User: The target is arsenate reductase from Pseudomonadota.

Target sequence: MITIYGIKNCNSMKKAFDWLAANGIEYHFHDYKKSGIDVATLERWASEAGWKKLLNTQGLTWRGLEESEKQDIDAARAIALMVAKPSLIKRPVIEGGRQLLVGLDESAFAAALKD

Starting minibinder sequence: SEEEKEDFIEEAESRLERMIDRKVSRLAEKLGLSDEEAEEVEKEMTSELYDAIEEYFKQLLKEFDEEKAEELLEKAMREARRIFRRIRRRLRSR

In silico complex, binder last:
């Protein structure tokens, strides 16, 4: 089963949903804002893809953090931040294909989700 | 409240990034940019926009207020237009 994670009101998610539909791929959507995300899931993703790939430092949520919250981040602190503020998790994250997909990358989507 | 701030941030990001995507997509069609080139322009515009509004944004988060939130969005729209015009001029000159 393919699961796509993210926040529904987001341009990259709209593009990902459109791509999945256009390619006939069935999926379950996990909305971070409605369901949250647990530490165990983020730890699994971090071990597979690296916590730096998961952490969204390009958006307004990151820019709104206090400077002390941004300094000397390690895996444990990054995961704690992402649990507390799911907007800090890159989106989409897609599980269930050949490998974990982090971020909008249609070439990677095709490689992982199509035969 | 913290929830109101988070909702505003999400809404603001969604609106600004959708607007940037629309502008860049139209420019990419007109100038024949590759998907990679368009993505780079989109990232550049987004980064410059967020840099331009960062101080106002931080002040708003310290003292959240709907009127100031609307002022931030108005400023962001003006900055986005200025940044887009500069980027478009650069790309057309190449």
């Amino acid at each position: 089963m393919i699961t796509i994670y993210g926040i529904k009101n987001c341009n990259s998610m709209k593009k990902a949903f459109d791509w999945l539909a256009a390619n006939g791929i069935e999926y379950h959507f996990h909305d971070y804002k409605k369901s949250g995300i647990d530490v165990a899931t983020l730890e699994r993703w971090a071990s597979e893809a690296g916590w730096k790939k998961l952490l969204n430092t390009q958006g307004l949520t990151w820019r709104g953090l206090e400077e002390s919250e941004k300094q000397d981040i390690d895996a444990a602190r990054a995961i704690a931040l992402m649990v507390a503020k799911p907007s800090l998790i890159k989106r989409p994250v897609i599980e269930g294909g050949r490998q974990l997909l982090v971020g909008l990358d249609e070439s990677a989507f095709a490689a992982a989700l199509k035969d | 409240s913290e929830e109101e701030k988070e909702d505003f941030i999400e809404e603001a990001e969604s609106r600004l990034e959708r607007m940037i995507d629309r502008k860049v997509s139209r420019l990419a069609e007109k100038l024949g940019l590759s998907d990679e080139e368009a993505e780079e322009v989109e990232k550049e515009m987004t980064s410059e926009l967020y840099d331009a509004i960062e101080e106002y944004f931080k002040q708003l988060l310290k003292e959240f207020d709907e009127e100031k939130a609307e002022e931030l969005l108005e400023k962001a729209m003006r900055e986005a237009r200025r940044i887009f015009r500069r980027i478009r001029r650069r790309l057309r000159s190449r």

Model: Every structure and outcome here is computed by prediction rather than measured.

User: What does E10I+F57L do for the binder?

Model: This mutant comes out ahead in the prediction and becomes the baseline. I10 still lies against target I7 and K33 but gives up the salt bridge to K33, while binder E6 gains one. L57 keeps the phenylalanine's contacts with target L60 and G64 and adds R63. Better nonpolar fit may explain the gain, though neither edit can be credited alone.

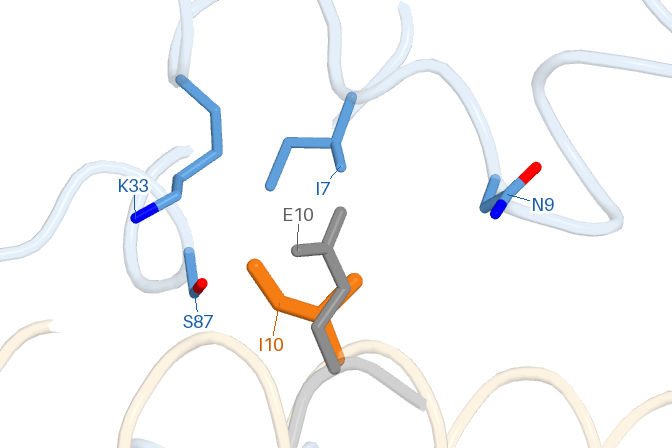
E10I near target I7, N9, K33 and S87, with the old side chain gray, the new one orange and target residues blue. Throughout, dashed lines are the polar contacts of just the one model drawn; the text counts only contacts that most of the models share.

User: How does D51E+K58E fare?

Model: It falls far behind in the prediction, so the baseline stands. Binder D51 pairs with target R63, and binder K58 with target E67. Both salt bridges vanish, and the new glutamates only graze R63. Position 51 keeps its charge, so side-chain length may matter there.

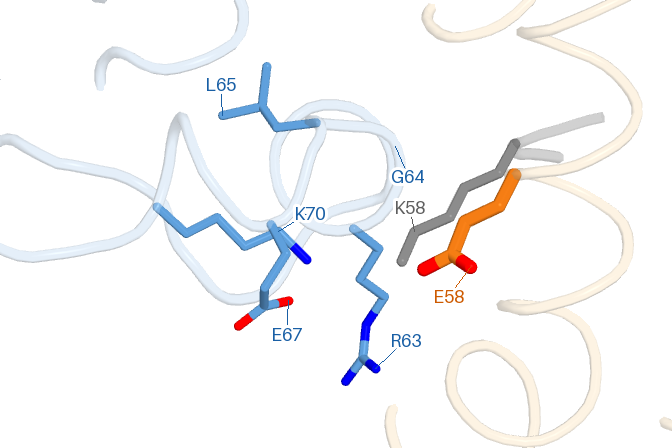
K58E beside target R63, E67 and K70.

User: And E17Q+K58L?

Model: The prediction puts it about level, and the baseline stays. Binder position 17 hardly reaches the target either way. L58 trades the salt bridge with target E67 for contact with G64, suggesting that this bridge is replaceable.

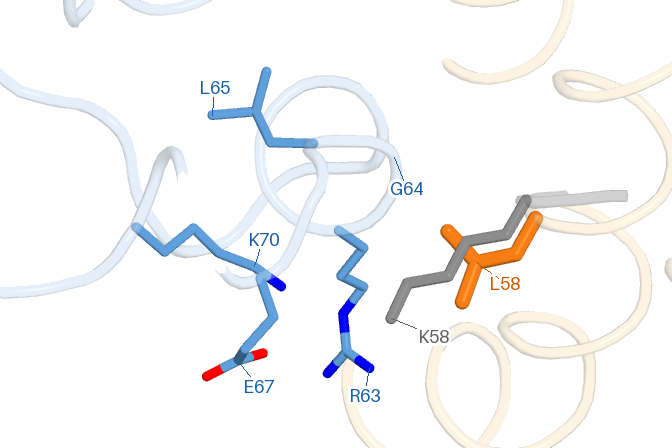
K58L with target G64, E67 and K70.

User: What about E6L+E54V?

Model: This one comes out behind and is dropped. L6 rests on target K33 but loses the glutamate's salt bridge to it and hydrogen bonding to S87. V54 still touches target R63 but cannot form salt bridges with R63 and K70. Losing either acid could account for the setback.

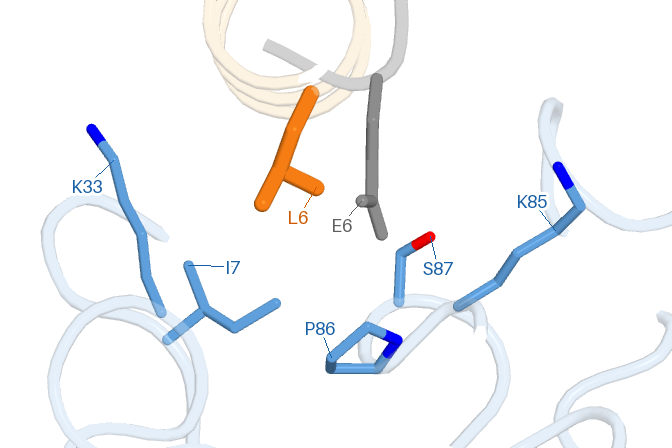
E6L among target K33, K85 and S87.

User: What happens with E3F+E6L?

Model: It runs about even with the baseline and is not kept. Binder E3 only brushes target K33, and F3 finds no lasting partner. L6 again loses the polar contacts, this time settling against target K85. Since E6L is tolerated here, E54V looks the likelier cause of the previous setback.

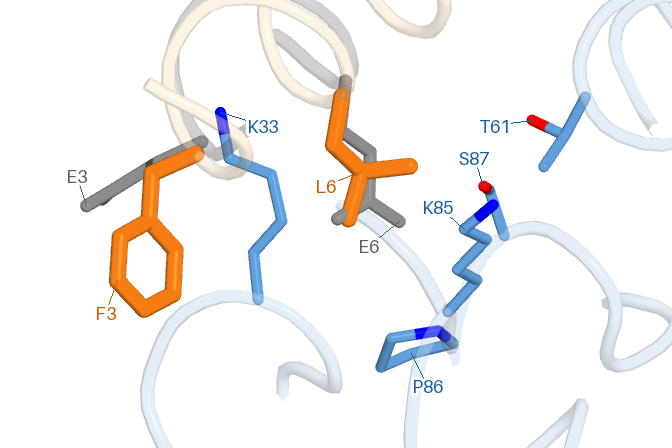
E3F+E6L with target K33, K85 and S87.

User: Where does Y50M+K62H land?

Model: Far behind in the prediction, leaving the baseline in place. Binder Y50 covers target G59, L60 and R63, whereas M50 misses G59. Binder E13 also loses its hydrogen bond to the backbone of target L60. H62 gives up only a glancing contact with target E66, so the missing ring is the more plausible cause: a flat ring can lie against the backbone exposed at a glycine.

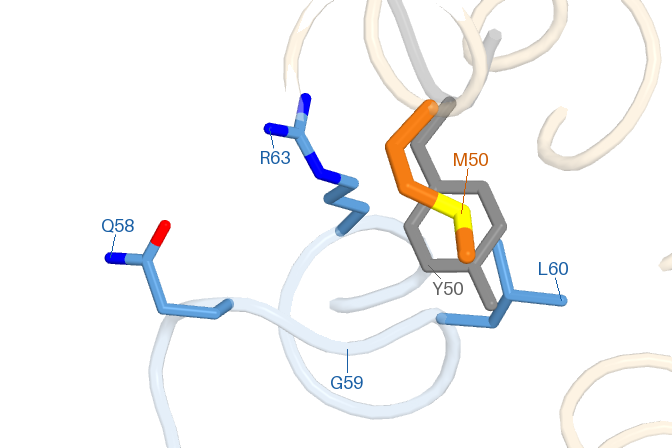
Y50M beside target G59, L60 and R63.

User: How about D21S+A69Q?

Model: The prediction is essentially unchanged, and so the baseline stays. S21 loses the aspartate's salt bridge with target K15, which therefore seems dispensable. Binder position 69, on the third helix, has no stable target contact before or after.

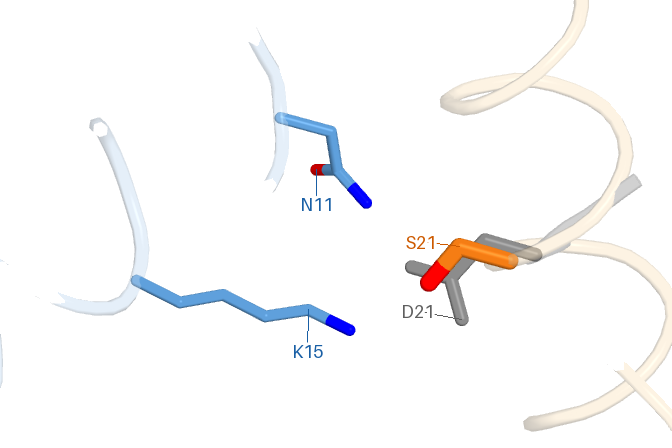
D21S with target N11 and K15.

User: What does E29K+Y50F give?

Model: It comes out ahead, and both edits join the baseline. F50 covers target G59, L60 and R63 just as the tyrosine does, and binder E13 gains packing against target L60. Binder position 29 stays off the interface. The site may prefer a ring without a hydroxyl, but the contacts say little about why, and an indirect effect of E29K remains possible.

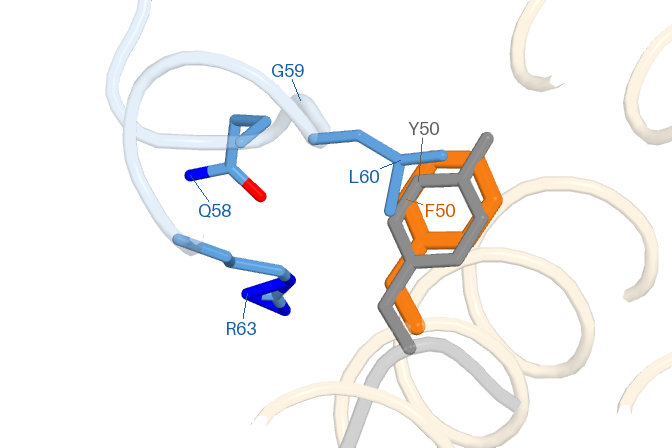
Y50F beside target G59, L60 and R63.

User: And R18E+L61F?

Model: That mutant trails the new baseline in the prediction and is set aside. Binder R18 lies against target N11, which E18 scarcely reaches. F61 keeps the leucine's contact with target G64 and adds T61, while binder I9 loses its hold on that threonine. The bigger ring may crowd I9, but either edit could be responsible.

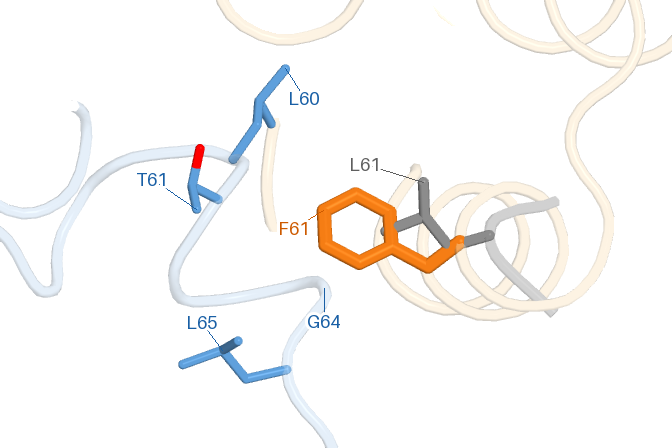
L61F near target L60, T61 and G64.

User: What is the outcome for E6K+E13D?

Model: It comes out behind, so neither edit is kept. K6 reverses the charge that pairs with target K33 and loses that salt bridge. D13 still packs against target L60 and hydrogen-bonds to its backbone, but loses the bridge to target R91, presumably because it is one carbon shorter. Each bridge has also disappeared in a mutant that finishes level, so the cost may lie in losing both or in the added positive charge.

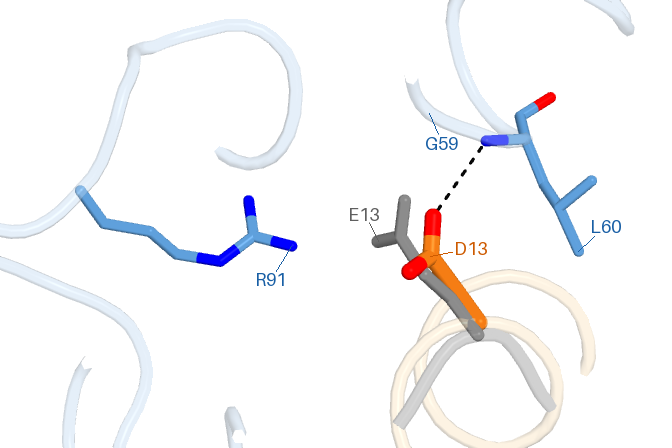
E13D with target G59, L60 and R91.

User: How does S14I+E39N compare?

Model: It roughly ties, and the baseline holds. Binder S14 hydrogen-bonds to the backbone of target N9, while I14 instead nestles against target N9 and C10, apparently an even exchange. Binder position 39 has no persistent target contact in either form.

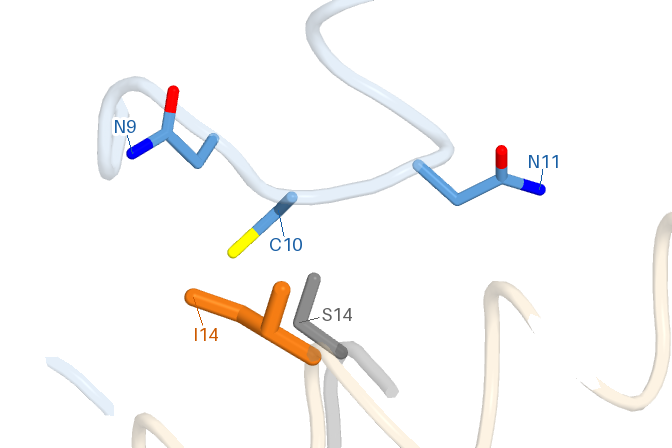
S14I beside target N9, C10 and N11.

User: What about L57I+K62E?

Model: Neither ahead nor behind in the prediction, it is not adopted. I57 keeps the leucine's contact with target L60 but lets go of G64. Binder K62 only skims target E66, and E62 puts a like charge near it with no evident net penalty.

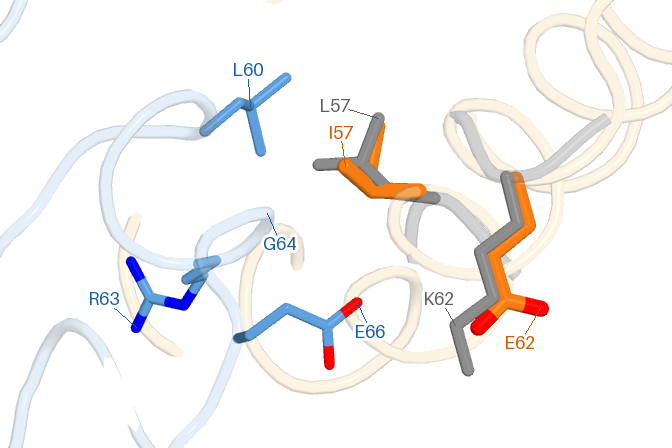
L57I+K62E with target L60, G64 and E66.

User: And S47N+K62G?

Model: This finishes about level too, leaving the baseline as it is. Serine and asparagine at binder position 47 both just graze target R63, and G62 loses the lysine's faint contact with target E66. The tolerance at position 62 supports blaming Y50M for the large drop with Y50M+K62H.

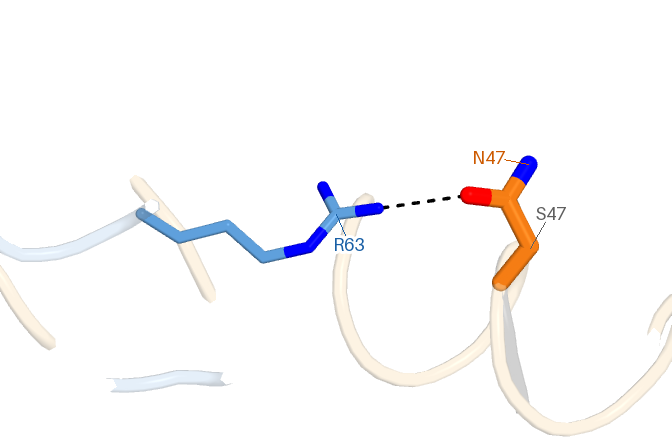
S47N near target R63.

User: What comes of I9M+A12I?

Model: The prediction has it on a par with the baseline, which stays. M9 sits on target L60 and T61 as the isoleucine does, and I12 turns the alanine's marginal contact with target L60 into packing. Binder L57 meanwhile slips off target G64. More nonpolar bulk here brings no clear net gain.

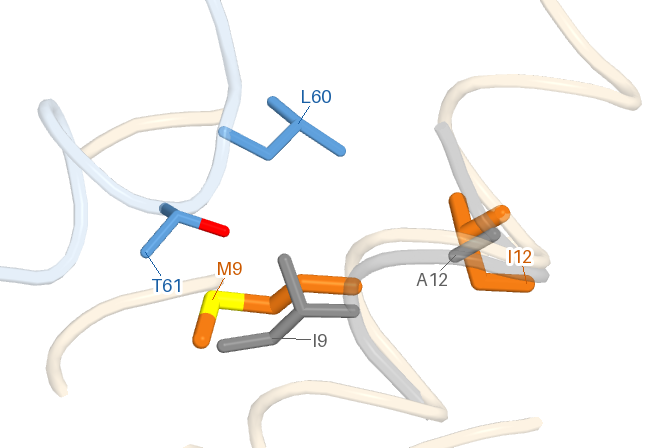
I9M+A12I beside target L60 and T61.

User: How does R18I+F50I do?

Model: It comes out far behind and is discarded. I18 still meets target N11, and I50 still meets target G59, L60 and R63, so those contacts do not explain the drop. Elsewhere, binder I9 loses target T61 and binder I10 loses target S87. A branched side chain replacing the flat ring may shift how the binder sits, though R18I could contribute.

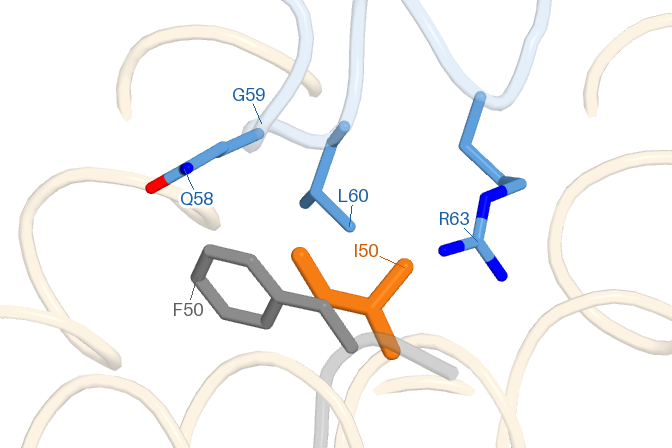
F50I with target G59, L60 and R63.

User: What about I10E+F50Y?

Model: Restoring these two starting residues puts the mutant behind, and the baseline stands. E10 regains its salt bridge with target K33 but lacks the isoleucine's contact with target S87. Y50 touches the same residues as F50, while binder E13 stops packing against target L60. This suggests that I10, F50 or both contribute to the earlier gains.

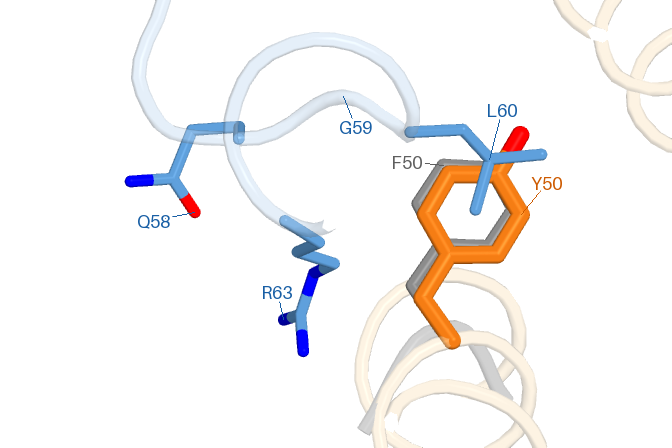
F50Y beside target G59, L60 and R63.

User: Where does S47Q+F50Q come out?

Model: Behind in the prediction, so it is not carried forward. Q47 forms a hydrogen bond to target R63, which the serine hardly reaches. Q50 hydrogen-bonds to the backbone of target Q58 and keeps L60 and R63, but loses G59. The new polar bonds apparently do not make up for the ring.

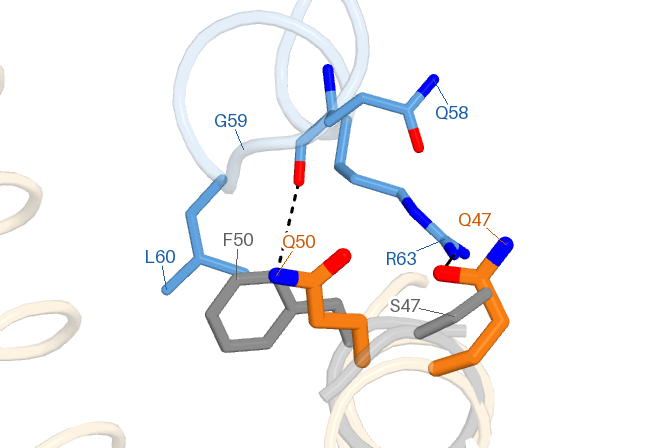
S47Q+F50Q with target Q58, G59, L60 and R63.

User: And I9V+F50M?

Model: The prediction places it behind, and the baseline remains. V9 retains the isoleucine's contacts with target L60 and T61. M50 holds target L60 and R63 but again misses G59, which binder E13 now touches. This fits a preference for an aromatic ring, although the smaller valine may share the blame.

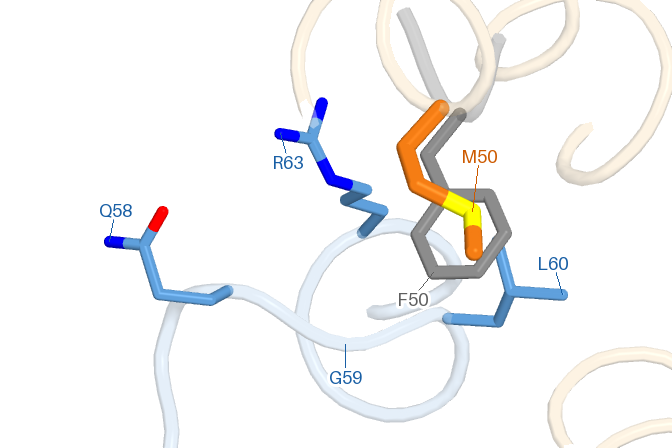
F50M near target G59, L60 and R63.

User: Which design is best overall, and what does this target want from a binder?

Model: The best carries E10I+E29K+Y50F+F57L. It comes out ahead of the start, with a confidently predicted interface.

Its sequence: SEEEKEDFIIEAESRLERMIDRKVSRLAKKLGLSDEEAEEVEKEMTSELFDAIEEYLKQLLKEFDEEKAEELLEKAMREARRIFRRIRRRLRSR

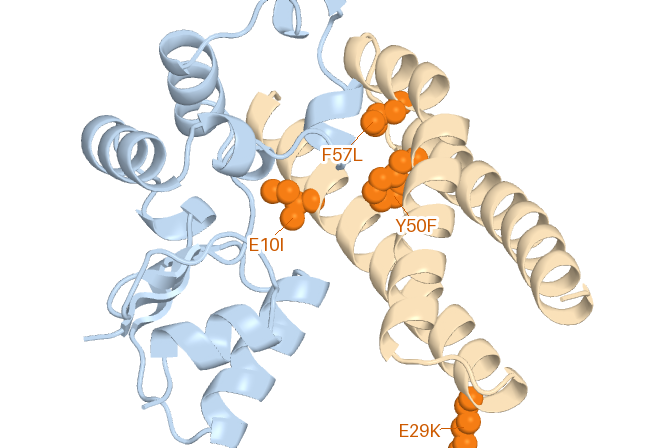
The whole final complex, with the target pale blue, the binder pale orange and side chains that differ from the start as orange spheres.

The predictions favor a nonpolar patch, built from the binder's first two helices, around target L60 and its neighbors. Binder I9, F50, I53 and L57 all meet that leucine, and binder L61 rests on target G64. The clearest preference is for an aromatic ring at binder position 50, with phenylalanine in the best design. Every mutant with methionine, isoleucine or glutamine there falls behind, though each carries a second edit. At binder position 10, isoleucine against target I7, K33 and S87 appears to suit the site.

Around this patch, the predictions favor keeping acids that face the target's basic residues: binder E13 with target R91, binder D51 with target R63, and binder E54 with target R63 and K70. Mutants that shorten E13, lengthen D51 or make E54 nonpolar all trail, as do those reversing the charge at binder positions 6, 18 or 58 or enlarging L61. These changes are best avoided, although the paired edits leave individual blame uncertain. Binder positions 14, 21 and 62 look more forgiving, and an extra contact or hydrogen bond does not by itself improve predicted binding.